A tryptophan on a β-strand was the most distinctive residue of this site on CyaY, an iron-sulfur cluster assembly protein from Buchnera aphidicola. Around it lay small hydrophobic side chains, a histidine and polar loops, one bearing an arginine. The binder was a nanobody, numbered here sequentially along its chain, as is the target. All the structures and binding effects were calculated, and only experiments could confirm them.

The target sequence was: MHDIMFHKKIKKTLSTIEEVLNNNNKNIDFDYLLLDNMLEITFSNNKKIILTSQIFLKQLWIATSNQGYHLLYKKRTWICIRSKKTIKKILKKEFFIQTNYLFKLNLLNNI

The starting nanobody was: EVQLVESGGGLVQAGGSLRLSCVASGITVSLTMMAWYRQPPGNERDWVATIADGYKLYADSVKGRFTVSRDNAKNTLYLQMNSLEPEDTATYYCWDSLSDIWGQGTLVTVSS

Here is the predicted structure of the unmutated complex.
């Protein structure tokens, strides 16, 4: 994947996750900061999820309080190198851990 | 082969400071996400801090007192621990998220 295509895919991915967050913010307290290559989510318990790109590796990184996921874009989605889990499954679990609420993540089917 | 070797543990009085080191081989510390964990005597392993590229995350119990950092030239991860409390007594482990490899641990004992 060329650098320009990777950057566009990252930007689309992060903006899609922003839309998911906005669709759920009436039910759950959290804040976020979105930049070109990074999305930081801060939950009411002060724990964070950071999604950031690593352009040299063509990876999306997801860092949480006790996990680190290294994702490659394959088969029209982001897939963790180690666990083989999709970004949708990872975020469903991690958002549930922080909020005890099951987010609707169907928008991630379109990235 | 990935190896992580922690050092810098020891006995320190409450209010003191200590710096832990984790020397990595078989990986490049700037190209992965790495973390510090600790295991208090008789308890489960607890997350302490993570470094991911330029971002740093900390457990609430250590915020403002501990700093995670790295030295890319030495391929080394650090944990600077200030204002130590007896509750910080634990074996501290370095972890690499990409390989899922742990170090052997280094013991920190904080006396009152």
């Amino acid at each position: 994947m060329h650098d320009i295509m990777f950057h566009k895919k990252i930007k689309k991915t992060l903006s899609t996750i922003e839309e998911v967050l906005n669709n759920n913010n009436k039910n759950i307290d959290f804040d976020y900061l979105l930049l070109d290559n990074m999305l930081e989510i801060t939950f009411s318990n002060n724990k964070k999820i950071i999604l950031t790109s690593q352009i040299f590796l063509k990876q999306l990184w997801i860092a949480t309080s006790n996990q680190g996921y290294h994702l490659l874009y394959k088969k029209r989605t982001w897939i963790c190198i180690r666990s083989k889990k999709t970004i949708k499954k990872i975020l469903k679990k991690e958002f549930f851990i922080q909020t005890n609420y099951l987010f609707k993540l169907n928008l991630l089917n379109n990235i | 082969e990935v190896q992580l070797v922690e050092s810098g543990g020891g006995l320190v009085q409450a209010g003191g400071s200590l710096r832990l080191s984790c020397v990595a081989s078989g990986i490049t510390v700037s190209l992965t996400m790495m973390a510090w964990y600790r295991q208090p005597p008789g308890n489960e392993r607890d997350w302490v801090a993570t470094i991911a590229d330029g971002y740093k995350l900390y457990a609430d119990s250590v915020k403002g007192r501990f700093t995670v950092s790295r030295d890319n030239a030495k391929n080394t991860l650090y944990l600077q621990m200030n204002s130590l409390e007896p509750e910080d007594t634990a074996t501290y482990y370095c972890w690499d998220s990409l390989s899922d490899i742990w170090g052997q641990g280094t013991l920190v004992t904080v006396s009152s």

At the outset, the binder's CDR1 reached that tryptophan, W61, through M33. CDR2 lay over the target's M38, I50 and T52, CDR3 met its H70, I81 and R82, and the framework touched its S65 and N66. Each variant was built on the best design so far, the incumbent, and compared with it.

We begin with Y55->Q/L98->W. In CDR2, Y55 had rested on the target's M38, I50 and T52, while L98 in CDR3 lay against its H70 and I81. The pair was predicted to be tolerated, with no clear gain, so the incumbent stayed. The pose shifted: Q55 only grazed the target, while W98 made backbone hydrogen bonds to the target's H70 and R82. New framework contacts, including a salt bridge from E44 to the target's K47, may have offset the packing lost at Y55 and M33.

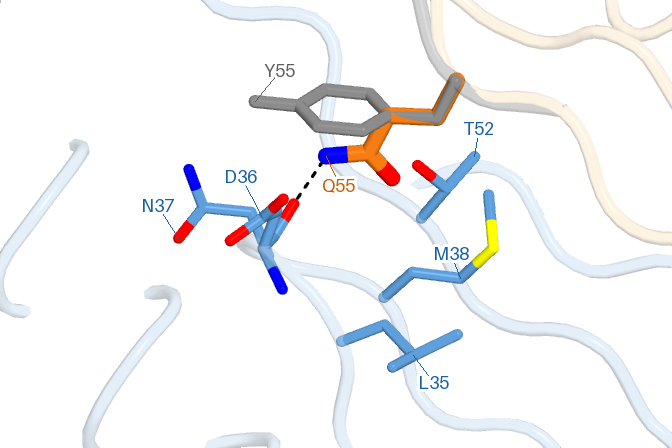
Y55->Q near the target's N37, M38 and T52, with the old binder laid onto the new pose; in close-ups, old side chains are gray, new ones orange and target residues blue. Here and below, any dashes link polar atoms that lie close in one sampled model; some don't hold up in repeat predictions, and the text doesn't count them.

L98->F/D100->M changed that same leucine along with D100, which had formed a salt bridge to the target's R82. The variant was predicted to be severely damaging. No reliable pose emerged, so although methionine could not have kept the salt bridge, neither replacement could be singled out.

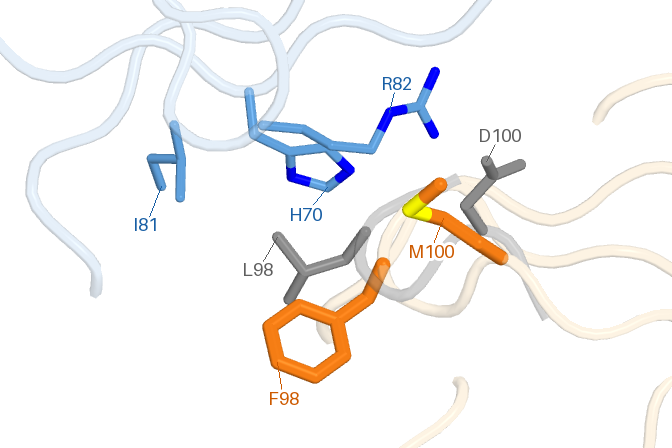
L98->F/D100->M by the target's H70, I81 and R82, with the variant laid onto the earlier pose.

In L31->I/D100->H, the same aspartate was replaced together with L31 of CDR1, which had only brushed the target's Q54, L57 and W61. This was expected to be a much weaker binder. The complex could not be modelled with confidence, leaving no contacts to explain why.

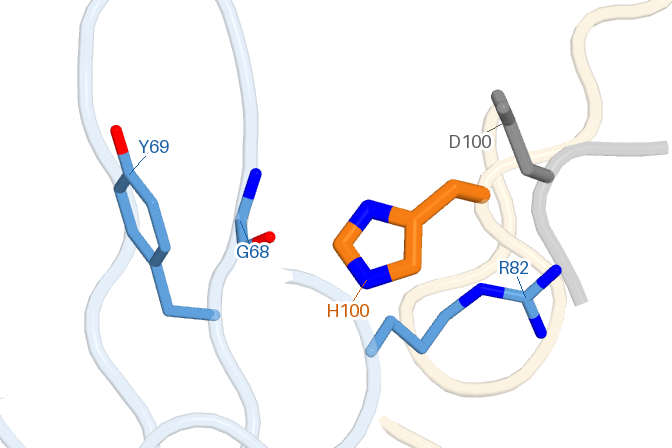
D100->H beside the target's G68, Y69 and R82.

Y55->I/L57->T altered CDR2, where Y55 had covered the target's M38, I50 and T52, and the binder's L57 had met K48, I50, A63 and T64. The modelled interface deteriorated sharply. I55 reached only the target's M38, and T57 only its I50. Both smaller side chains probably left this largely hydrophobic surface poorly covered.

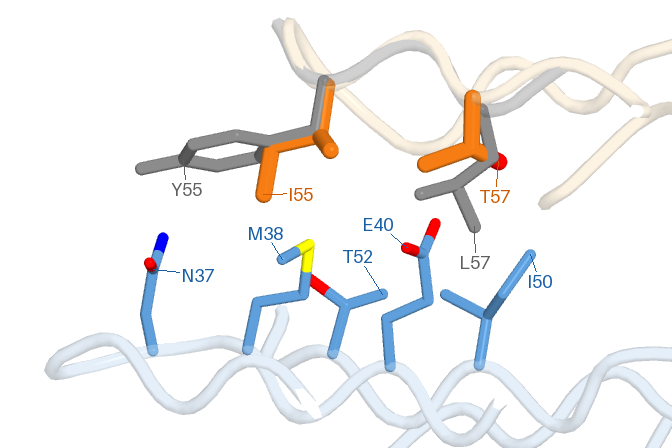
Y55->I/L57->T near the target's M38, I50 and T52, with the old binder laid onto the new pose.

D53->N/L57->I also lay in CDR2. D53 had leaned on the target's W61, and the binder's L57 had spanned K48, I50, A63 and T64. The modelled interface improved, and this variant became the incumbent. N53 kept the tryptophan contact and added hydrogen bonds to the target's T52 and the backbone of its S53, while I57 retained K48 and I50. An amide can donate hydrogen bonds where a carboxylate cannot, a plausible source of the gain, although the replacements were not separated.

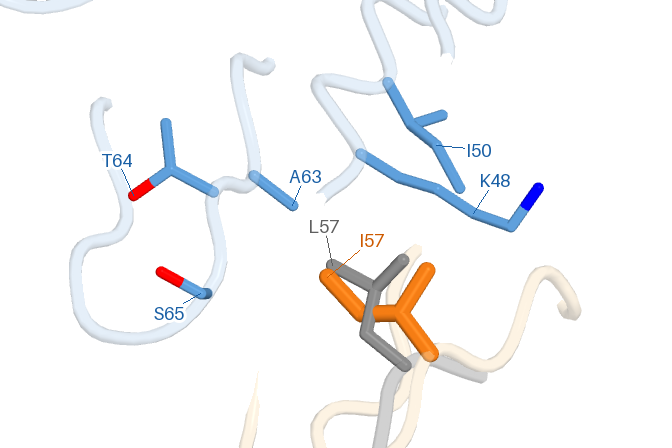
L57->I among the target's K48, I50, A63, T64 and S65.

Next came L31->H/S97->Q. The binder's L31 now touched the target's L57, while S97 in CDR3 sat against its G68 and hydrogen-bonded to its H70. The pair was predicted to be highly damaging. There was no trustworthy pose to inspect; glutamine may have been too long for a position so near the target's backbone, but the histidine could equally have been responsible.

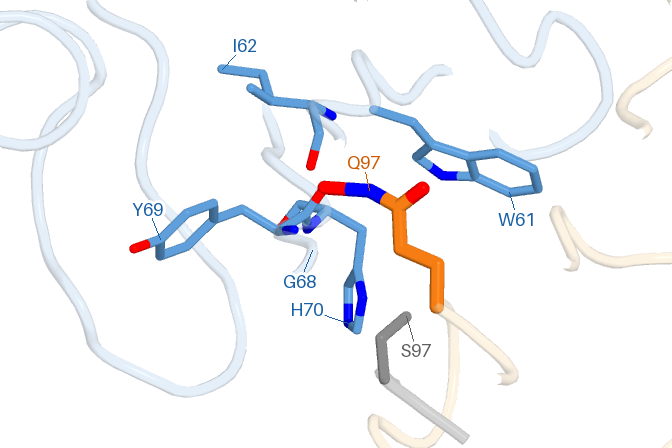
S97->Q near the target's G68, Y69 and H70.

Y55->L changed only the tyrosine lying across the target's M38, I50 and T52. The result was expected to be a far weaker binder. Leucine touched T52 alone, suggesting that hydrophobicity was not enough and that the ring's breadth and reach mattered in this pose.

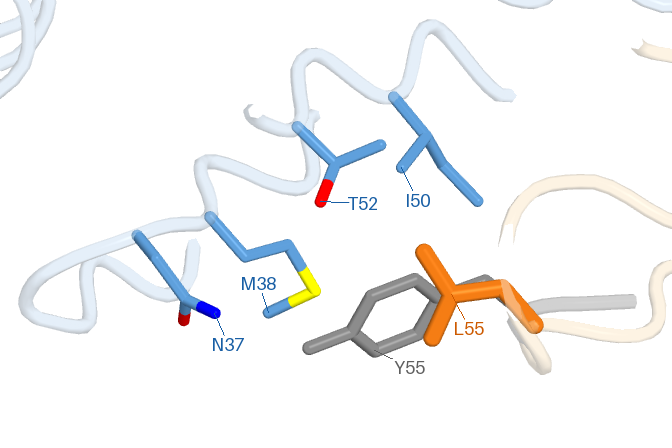
Y55->L beside the target's N37, M38, I50 and T52.

Y55->V/D100->Y replaced that same ring and the aspartate paired with the target's R82. The modelled interface deteriorated. V55 reached only the target's I50, while Y100 lay against its R82 and hydrogen-bonded to its Q67. Lost coverage at position 55 was a likely cost, and the tyrosine's own effect remained unresolved.

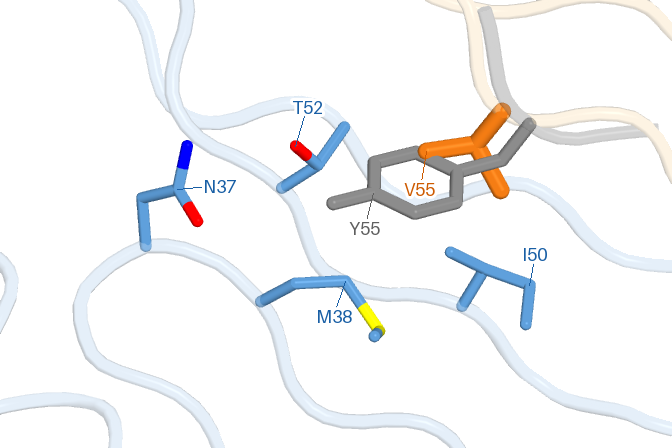
Y55->V beside the target's N37, M38, I50 and T52.

A52->M enlarged a CDR2 residue that had made only glancing contact with the target's T52, W61 and A63. It was predicted to be strongly damaging. Methionine pressed against all of these and I50, but the binder's N53 lost its hydrogen bond to the target's T52, and I57 lost touch with K48. The extra bulk apparently pushed its neighbours out of place.

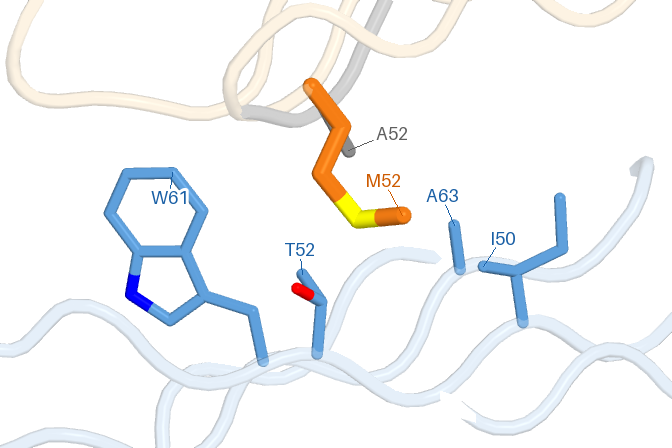
A52->M among the target's I50, T52, W61 and A63.

D100->Q neutralized the salt-bridge partner of the target's R82. This was predicted to be advantageous, and the variant took over as incumbent. Glutamine still lay against the arginine and also hydrogen-bonded to the target's Q67. An exposed salt bridge is often worth little in water, and the longer amide may simply have fitted this polar edge better.

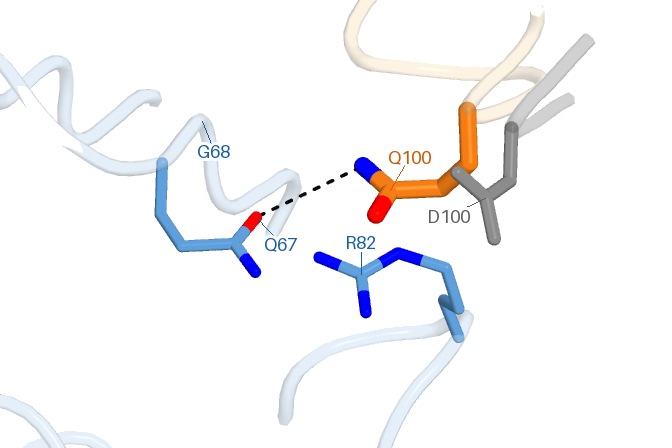
D100->Q with the target's Q67, G68 and R82.

In N53->Y/I57->V, the outgoing asparagine had touched the target's W61 and bonded to the backbone of its S53, and the isoleucine had met its K48 and I50. The modelled interface deteriorated greatly. V57 kept the same partners, but Y53 touched only the target's Q54. The lost hydrogen bond and tryptophan contact seemed the likelier cause, though valine may have contributed.

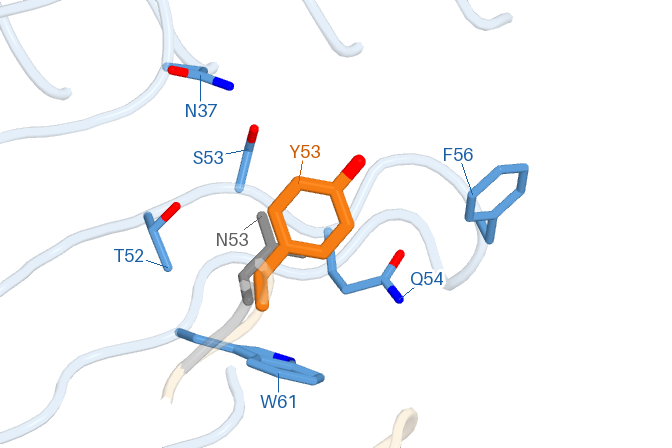
N53->Y near the target's T52, S53, Q54 and W61.

L98->A trimmed the side chain resting on the target's H70 and I81. It was predicted to be tolerated, but with no clear advantage it was not kept. A98 made a backbone hydrogen bond to H70, and the binder's S30 and S97 gained hydrogen bonds, while W95 and Q100 lost contact with the target's Q67. These changes perhaps cancelled out.

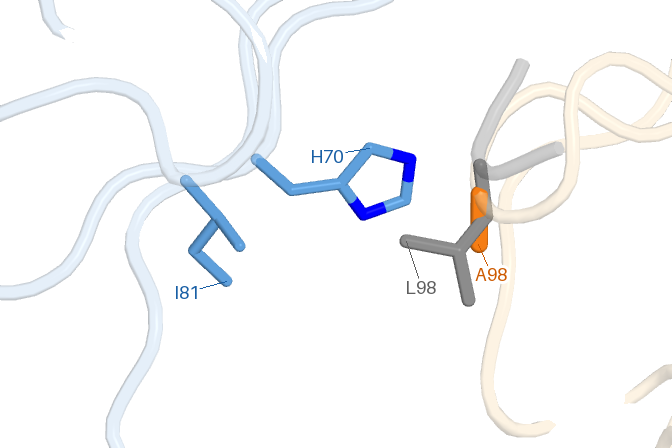
L98->A beside the target's H70 and I81.

M33->F/Q100->D involved the CDR1 methionine nestled among the target's W61, I62, A63, G68, Y69 and H70, and the glutamine touching its Q67 and R82. A much weaker binder was expected. F33 met the same residues, D100 touched R82 without a salt bridge, and the binder's W95 and S97 lost their packing against Q67 and G68. The reversal at position 100 probably cost something, and the rigid ring may also have displaced CDR3.

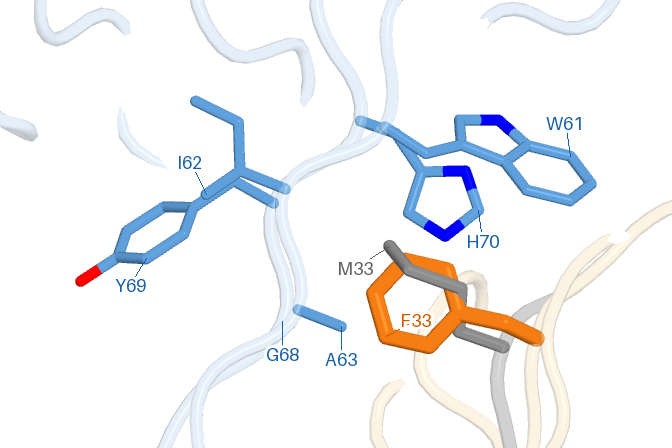
M33->F among the target's W61, I62, A63, G68, Y69 and H70.

L98->Y put a ring where leucine had contacted the target's H70 and I81. It was predicted to be damaging. Y98 kept H70 and made a backbone hydrogen bond to the target's R82, but lost I81, while the binder's Q100 lost its bond to Q67. Alanine had been tolerated with similar losses, so the contacts did not fully explain this result.

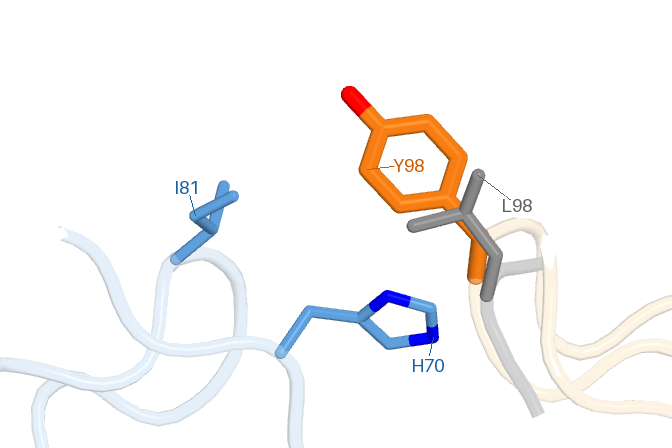
L98->Y beside the target's H70 and I81.

Y55->I/I57->V shortened two CDR2 side chains. Y55 now hydrogen-bonded to the target's N37 besides touching its M38 and T52, and I57 lay on its K48 and I50. The modelled interface deteriorated markedly. V57 held its partners, but I55 retained only M38, which again suggested that an aliphatic side chain could not stand in for the tyrosine.

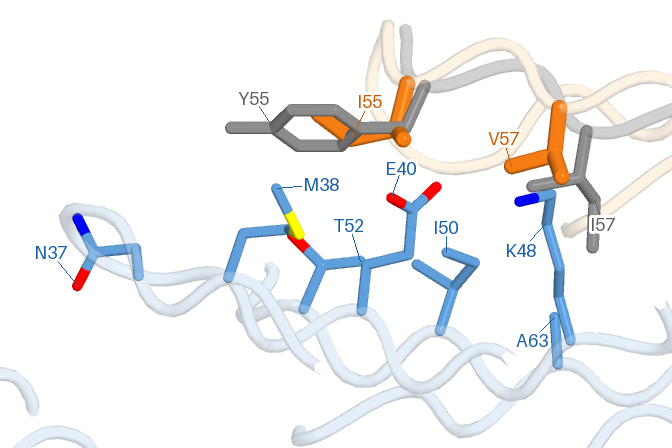
Y55->I/I57->V near the target's N37, M38, K48, I50 and T52.

M33->I/S97->A replaced the methionine lying between the target's W61 and H70, and the serine that touched its G68 and bonded to H70. This variant was expected to be a stronger binder and became the incumbent. I33 kept the target's W61, A63, G68 and H70, and A97 stayed against G68. The serine's hydrogen bond went, but the backbone of I33 and the binder's T32 each gained one to H70. The compact pair may have let CDR1 settle closer, though neither replacement was tested alone.

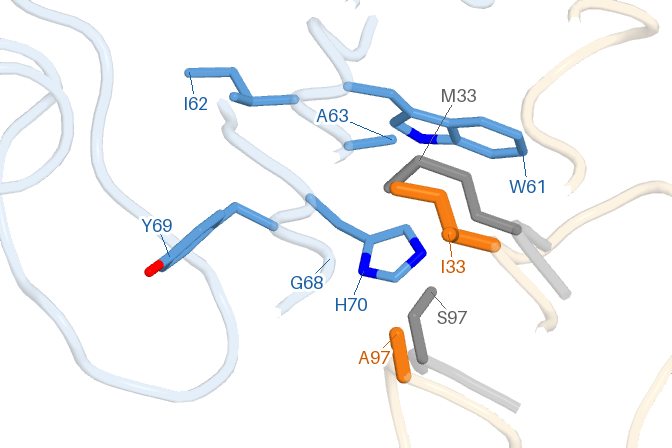
M33->I/S97->A among the target's W61, A63, G68 and H70.

That variant was the best overall, carrying M33->I/D53->N/L57->I/S97->A/D100->Q. Its interface was modelled with confidence, and it was expected to be a far stronger binder than the starting nanobody.

Its sequence was: EVQLVESGGGLVQAGGSLRLSCVASGITVSLTIMAWYRQPPGNERDWVATIANGYKIYADSVKGRFTVSRDNAKNTLYLQMNSLEPEDTATYYCWDALSQIWGQGTLVTVSS

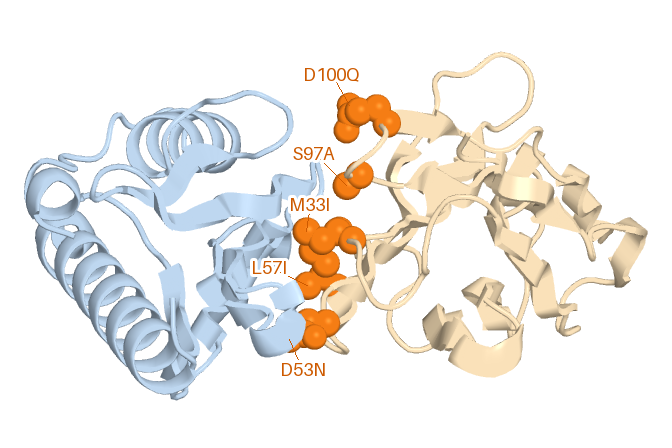
The final complex, with the target pale blue, the binder pale orange and side chains that differ from the start as orange spheres.

So what did this target want? The predictions favored a compact hydrophobic side chain at binder position 33, against the target's W61, A63 and G68, with a small neighbour at 97 and CDR1 hydrogen bonds to the target's H70. In CDR2 they favored alanine at 52, asparagine at 53 to meet the target's W61 and S53 backbone, tyrosine at 55 across its N37, M38, I50 and T52, and isoleucine at 57 over its K48 and I50. At binder position 100 they preferred glutamine to aspartate beside the target's R82, although its hydrogen bond to Q67 was absent from the final model. Position 98 accepted either leucine or alanine.

The predictions argued against bulk at binder position 52, aliphatic replacements at 55 and tyrosine at 98. Rings at 33 and 53, glutamine at 97 and smaller side chains at 57 also fared badly, but only in pairs, so those warnings were less certain.